# Nanobody substitutions at the interface with UPF0235 protein FZC35_01410

The target was UPF0235 protein FZC35_01410, from Candidatus Cytomitobacter indipagum.

Target sequence: MTKCYQEAHESCLQDFIEKLQDLNDITIKIKVTPKAKSSRIKKDKDLYKVYVTEPAKNGKANKAVIELIAKQFGVSKSNVIIKSGLTSREKIILIKAN

Starting nanobody, numbered sequentially rather than by an antibody scheme: QVQLVESGGGSVQAGGSLRLSCAASGNTVDDYIMGWFRQAPGKEREGVAALVPNIEIPYYADSVKGRFTVSLDNAKNTVYLQMNSLKPEDTALYYCAAKVNKDGRGRFDASLYDYWGQGTQVTVSA

Modelled complex:
Amino acid sequence: MTKCYQEAHESCLQDFIEKLQDLNDITIKIKVTPKAKSSRIKKDKDLYKVYVTEPAKNGKANKAVIELIAKQFGVSKSNVIIKSGLTSREKIILIKAN
Amino acid sequence: QVQLVESGGGSVQAGGSLRLSCAASGNTVDDYIMGWFRQAPGKEREGVAALVPNIEIPYYADSVKGRFTVSLDNAKNTVYLQMNSLKPEDTALYYCAAKVNKDGRGRFDASLYDYWGQGTQVTVSA
Repeated sequence: MTKCYQEAHESCLQDFIEKLQDLNDITIKIKVTPKAKSSRIKKDKDLYKVYVTEPAKNGKANKAVIELIAKQFGVSKSNVIIKSGLTSREKIILIKAN
Repeated sequence: QVQLVESGGGSVQAGGSLRLSCAASGNTVDDYIMGWFRQAPGKEREGVAALVPNIEIPYYADSVKGRFTVSLDNAKNTVYLQMNSLKPEDTALYYCAAKVNKDGRGRFDASLYDYWGQGTQVTVSA
């Protein structure tokens, strides 16, 4: 057993507490289908399949993706961040806890 | 439209474990947000845990974090509540509930849930 977990070192305890407090921050991999018949999201193994009715132009699909994810995860739109894949159907999304 | 039947309640000594089941029929749980609520005698009903099945994201009240786990068996259309390290304070009538999955907010607000099971009693003795 490491000394960090057995002794109450200030930095170890703070780091452990911060990790517990960050359990609601989530990074997900998504695949977007624009121009879908309905707006929906479903997890399939390690990937979230995201369907939006908006087209993949002028940022419309990206905006719809952010809105759908925010609603489904119960967070504000500002807490849904496209970390990579801005112009790709495959994206990495950071979802910050409220 | 959806009917919910809880099972798995019972009596256990403090430190013990129980697993509650919520079998849904009439519609898929993927169309709902699934909540677990409890009501102890003389107290208000309170949210305990919730699951958004289509995205497989669970939520927990602070009083149960680290001890309770929600899970889903999609093939059986059944949501589970695994309750570990039980305390006498967990003694209550436990309800499974569902609300239409429009929005992931209000998951612990019982007034927003339209469909309710009959409840299953959990009793934890010292």

Every structure and outcome described here was computed, and none was measured.

## CDR3 beside the target helix

The first candidate, K102F in the binder's CDR3, ranked far lower than the starting design. The lysine had only grazed target K71, at the end of a helix. With phenylalanine the binder could not be placed reliably, so the contacts offered no explanation.

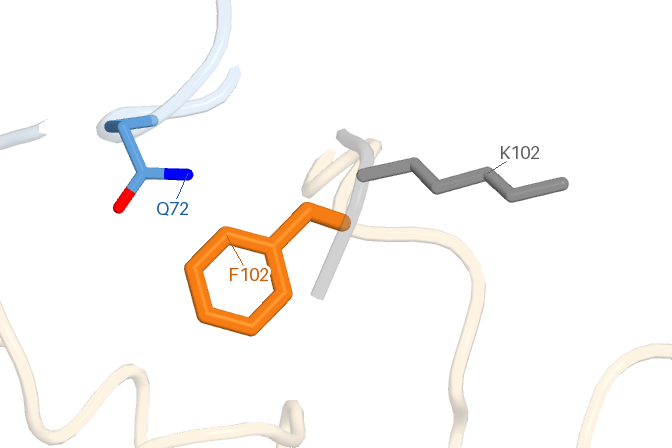
K102F overlaid on the earlier pose near target Q72, with the old side chain gray, the new one orange and the target blue. Here and below, any dashes link polar atoms that lie close in one sampled model; only those that persist from model to model count as bonds in the text.

## CDR2 between strand and helix

Combining N54G in CDR2 with N101S in CDR3 reduced predicted binding. Binder N54 had hydrogen-bonded to the target strand's backbone at I41 and K43, and to Q72 on the target helix. Glycine kept only the main-chain bond to K43, and serine lost the bond that N101 had made to Q72. The binder shifted, giving up its salt bridges to target K42 and K43. Either substitution could have been responsible.

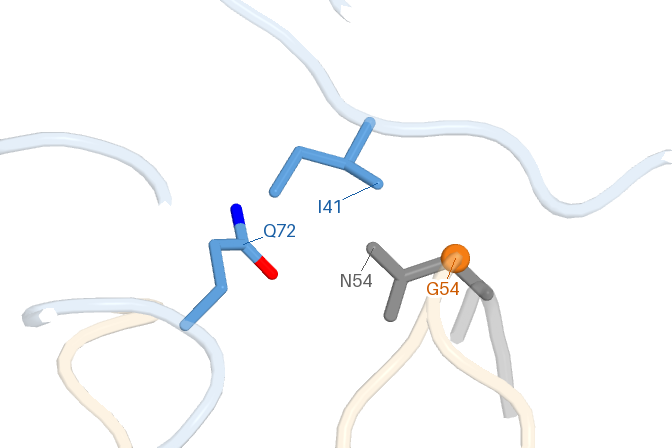
N54G with target I41 and Q72.

I55E was predicted to be strongly deleterious. Binder I55 had nestled among target I41, Y48, Q72 and F73, with its backbone hydrogen-bonded to Y48. The glutamate variant had no dependable pose, plausibly because burying a charge among mostly nonpolar groups is costly.

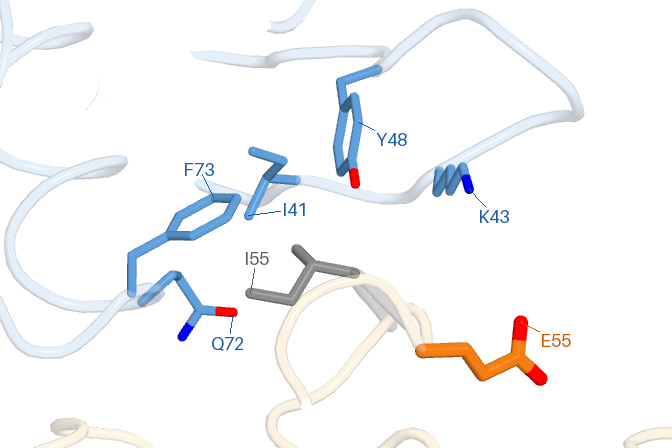
I55E overlaid on the earlier pose, with target I41, K43, Y48, Q72 and F73.

A candidate pairing N54E with I55V ranked far below the incumbent, still the starting design. Glutamate replaced the asparagine's hydrogen bonds with glancing contacts. Valine reached the same target residues as isoleucine but lost the backbone bond to Y48. Binder R105 gained a salt bridge to target E67, while binder D30 lost its own to target K42. Both the missing bonds and the smaller hydrophobe may have mattered.

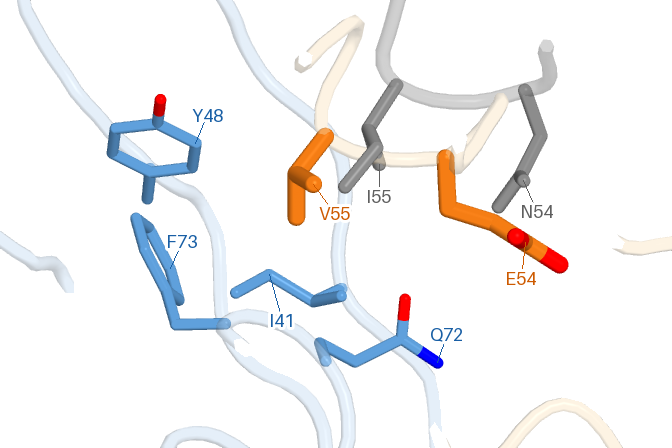
N54E and I55V with target I41, Y48, Q72 and F73, the old binder overlaid on the new pose.

With I55T, predicted binding fell sharply, and no trustworthy pose emerged. Threonine is branched like isoleucine, but smaller and polar. Taken with I55E, this suggested that the patch around target Y48 and F73 needed nonpolar bulk, and that being uncharged was not enough.

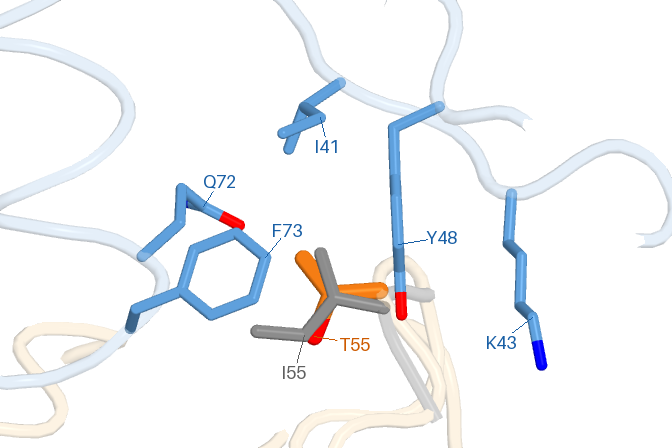
I55T with target I41, K43, Y48, Q72 and F73.

## Both loops around target K71 and Q72

D103K, in CDR3, was predicted to destabilize the complex. Both side chains merely brushed target K71, but the charge reversal may have turned attraction into repulsion. The binder moved and its R107 formed a salt bridge with target E18, while its N101, G104 and R105 lost their respective interactions with target Q72, K71 and G74.

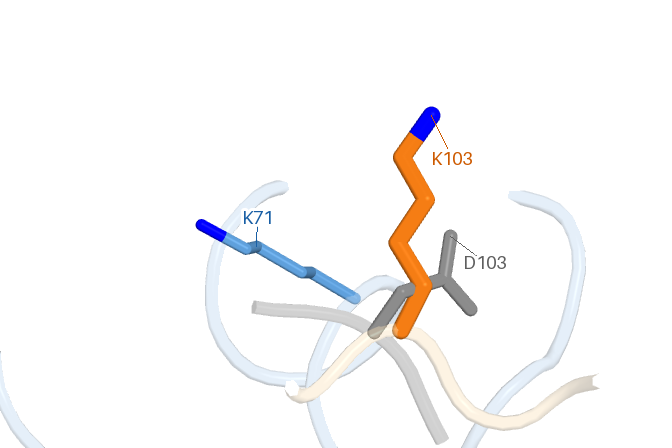
D103K beside target K71, the old binder overlaid on the new pose.

Back in CDR2, N54F ranked lower than the incumbent. The ring rested against target Q72 and the main-chain bond to target K43 survived, but the side-chain hydrogen bonds to I41 and Q72 were gone. Binder I55 and N101 also lost their hold on Q72. Packing was apparently a poor replacement for an amide linking strand to helix.

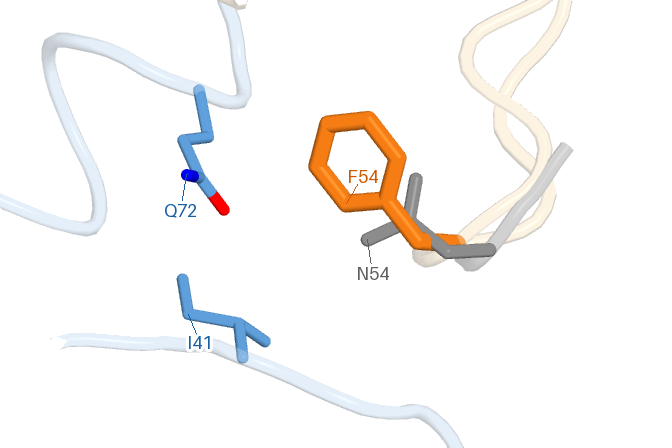
N54F with target I41 and Q72, the old binder overlaid on the new pose.

## CDR3 from base to tip

K99G improved predicted binding, and this candidate became the incumbent. Neither residue, at the base of CDR3, made a lasting contact with the target. Farther along the loop, binder N101 switched its hydrogen bond from target Q72 to K71, and binder K102 and D103 settled against target Q72 and K71, respectively. Binder R105 lost its bond to the backbone of target V75. The effect was probably indirect, with glycine letting the loop reseat on the helix.

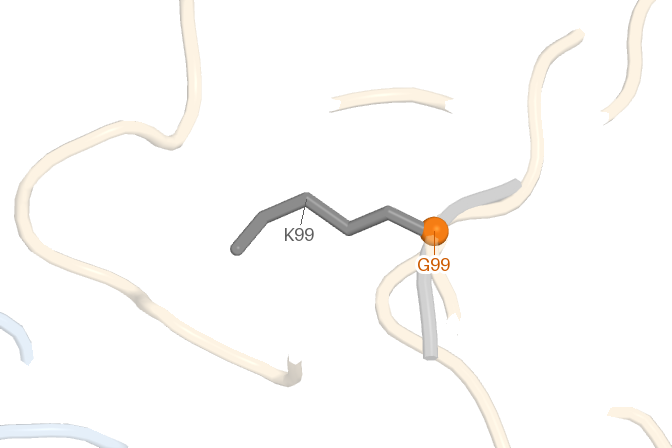
K99G, the old binder overlaid on the new pose, with no target residue near enough to draw.

On that background, D103I ranked far lower. The aspartate had lain against target K71, whereas isoleucine only skimmed K71 and its neighbour G74. The pose changed, binder N101 and G104 lost their hydrogen bonds to K71, and binder K102 came off target Q72.

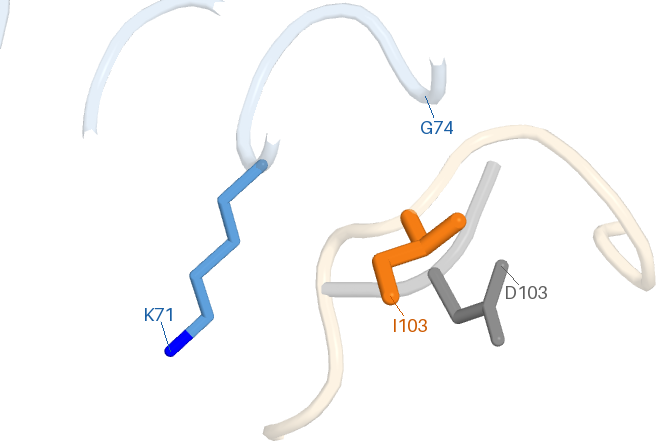
D103I with target K71 and G74, the old binder overlaid on the new pose.

The substitution D103A greatly reduced predicted binding. Alanine scarcely reached target K71, and binder R105 stopped packing against that lysine too. Basic, bulky nonpolar and small replacements had now all ranked below aspartate, suggesting that its negative charge mattered near K71, although no salt bridge was modelled.

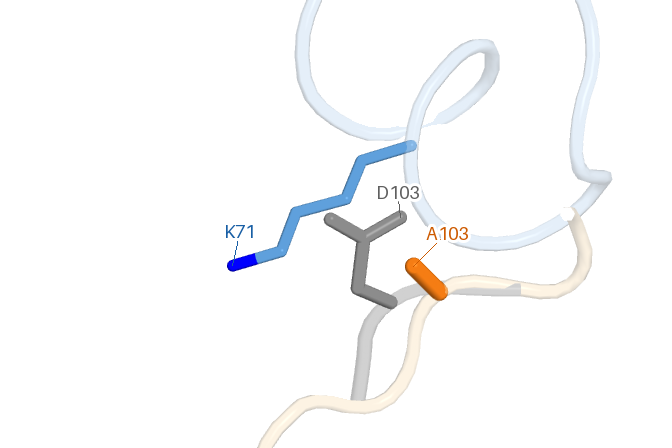
D103A beside target K71.

G104A was predicted to be beneficial and joined K99G in the incumbent. Alanine kept the main-chain hydrogen bond to target K71 and added no new interaction, so the contacts did not account for the gain. Its methyl group may have restricted the loop toward the bound shape.

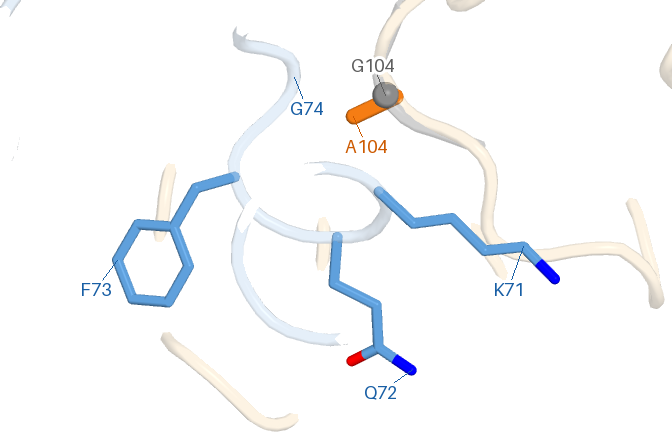
G104A with target K71, Q72, F73 and G74.

## The end of the helix and the neighbouring strand

Y59V, in CDR2, was predicted to destabilize the complex severely. The tyrosine had hydrogen-bonded to the backbone of target F73, while valine, short and lacking a hydroxyl, made no persistent contact. The binder repositioned, bringing its A104 against target Q72. The tyrosine's reach probably helped anchor CDR2 at the helix end.

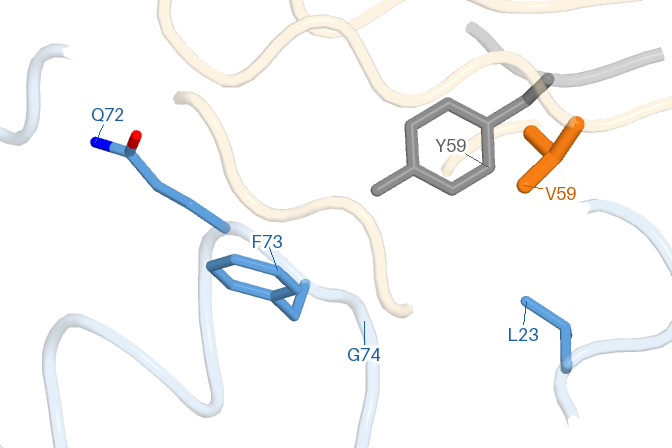
Y59V with target L23, Q72, F73 and G74.

K102F came up again, now alongside K99G and G104A, and ranked far below the incumbent. Phenylalanine lay against target Q72 just as lysine had, but binder N101 lost its hydrogen bond to target K71 and binder R105 lost its packing there. The rigid ring may have disturbed the loop, which would fit its poor showing on both backgrounds.

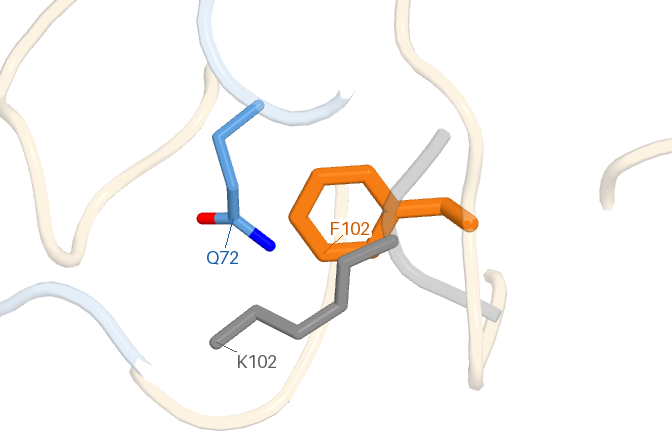
K102F beside target Q72.

Together, D30Y in CDR1 and N101Y in CDR3 were predicted to be deleterious. Binder Y30 traded the salt bridge to target K42 for faint contact with target I41 and K42. Binder Y101 lost the hydrogen bond to target K71 and found no stable partner. Each removed a polar interaction, so the cost could not be assigned to either.

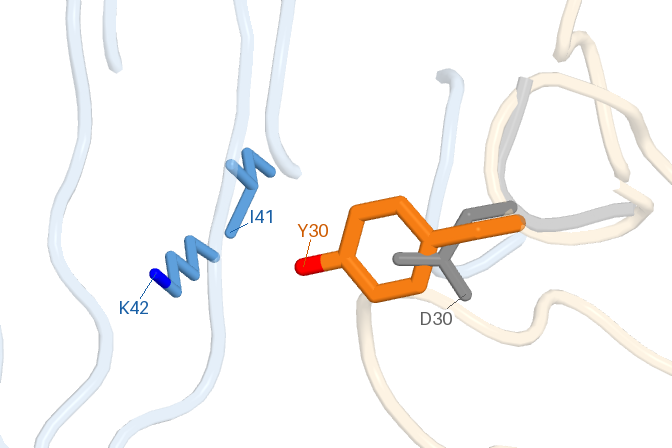
D30Y with target I41 and K42, the old binder overlaid on the new pose.

The candidate carrying A104F and R105K ranked much lower. Phenylalanine kept the main-chain bond to target K71 and spread over target Q72, F73 and G74. Lysine held on to target G74 and V75 but lost the arginine's contact with K71. Binder Y60 gained a hydrogen bond to target Q21, while binder Y59 lost its bond to F73. The added ring might have crowded out that tyrosine, although neither substitution was tested alone.

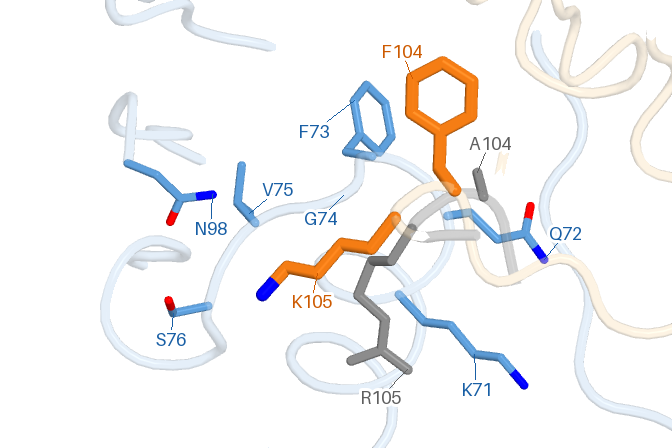
A104F and R105K with target K71 through S76 and N98.

## CDR2 and the target's N-terminal region

I57L with P58A was predicted to stabilize the complex, and both were carried forward. Binder I57 had packed against target F73, and leucine reached target F16 as well. Where proline had made no sustained contact, alanine met target L13 and formed a main-chain hydrogen bond with F16, in a shifted pose. Replacing proline frees a backbone NH and relaxes the chain, which could explain that bond, but the two contributions were not separated.

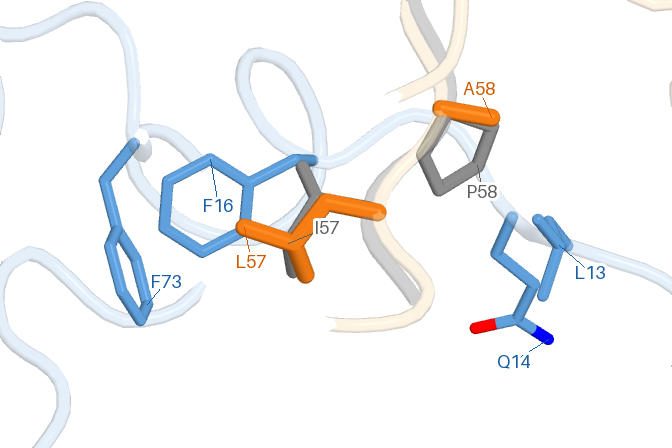
I57L and P58A with target L13, Q14, F16 and F73, the old binder overlaid on the new pose.

## The whole interface

The best design carried I57L, P58A, K99G and G104A, and ranked far higher than the start.

Final sequence: QVQLVESGGGSVQAGGSLRLSCAASGNTVDDYIMGWFRQAPGKEREGVAALVPNIELAYYADSVKGRFTVSLDNAKNTVYLQMNSLKPEDTALYYCAAGVNKDARGRFDASLYDYWGQGTQVTVSA

Its confidently modelled interface extended beyond the original patch, with the target's N-terminal segment lying along the nanobody framework. Binder V70 and L72 made main-chain hydrogen bonds with target L13 and S11, and binder R19 and K65 formed salt bridges with target E10 and D15. No substitution tested these framework positions.

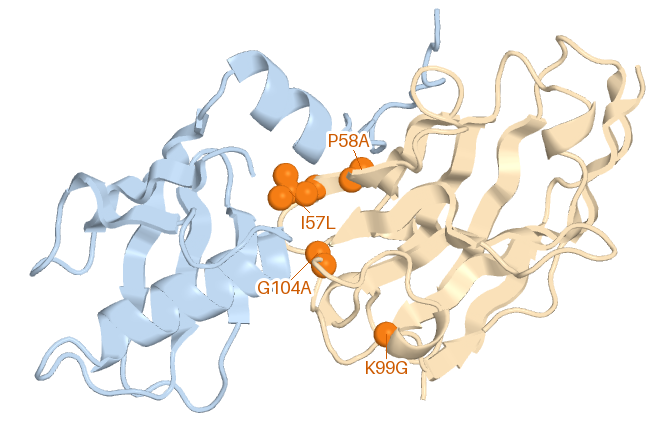
The final complex, target pale blue and binder pale orange, with side chains that differ from the start as orange spheres.

Against this target, the predictions favored a CDR2 with an amide at 54 to link strand and helix, a substantial aliphatic side chain at 55, and a tyrosine at 59 to reach the backbone of target F73. Leucine at 57 and alanine at 58 were favored as a pair. In CDR3 they preferred glycine at 99, lysine over phenylalanine at 102, aspartate at 103 near target K71, and alanine at 104. Support for keeping binder D30, N101 and R105 was weaker, coming only from paired substitutions. The changes to avoid were polar side chains at 55, loss of the acid at 103, and nonpolar replacements for the hydrogen-bonding side chains at 54 and 59.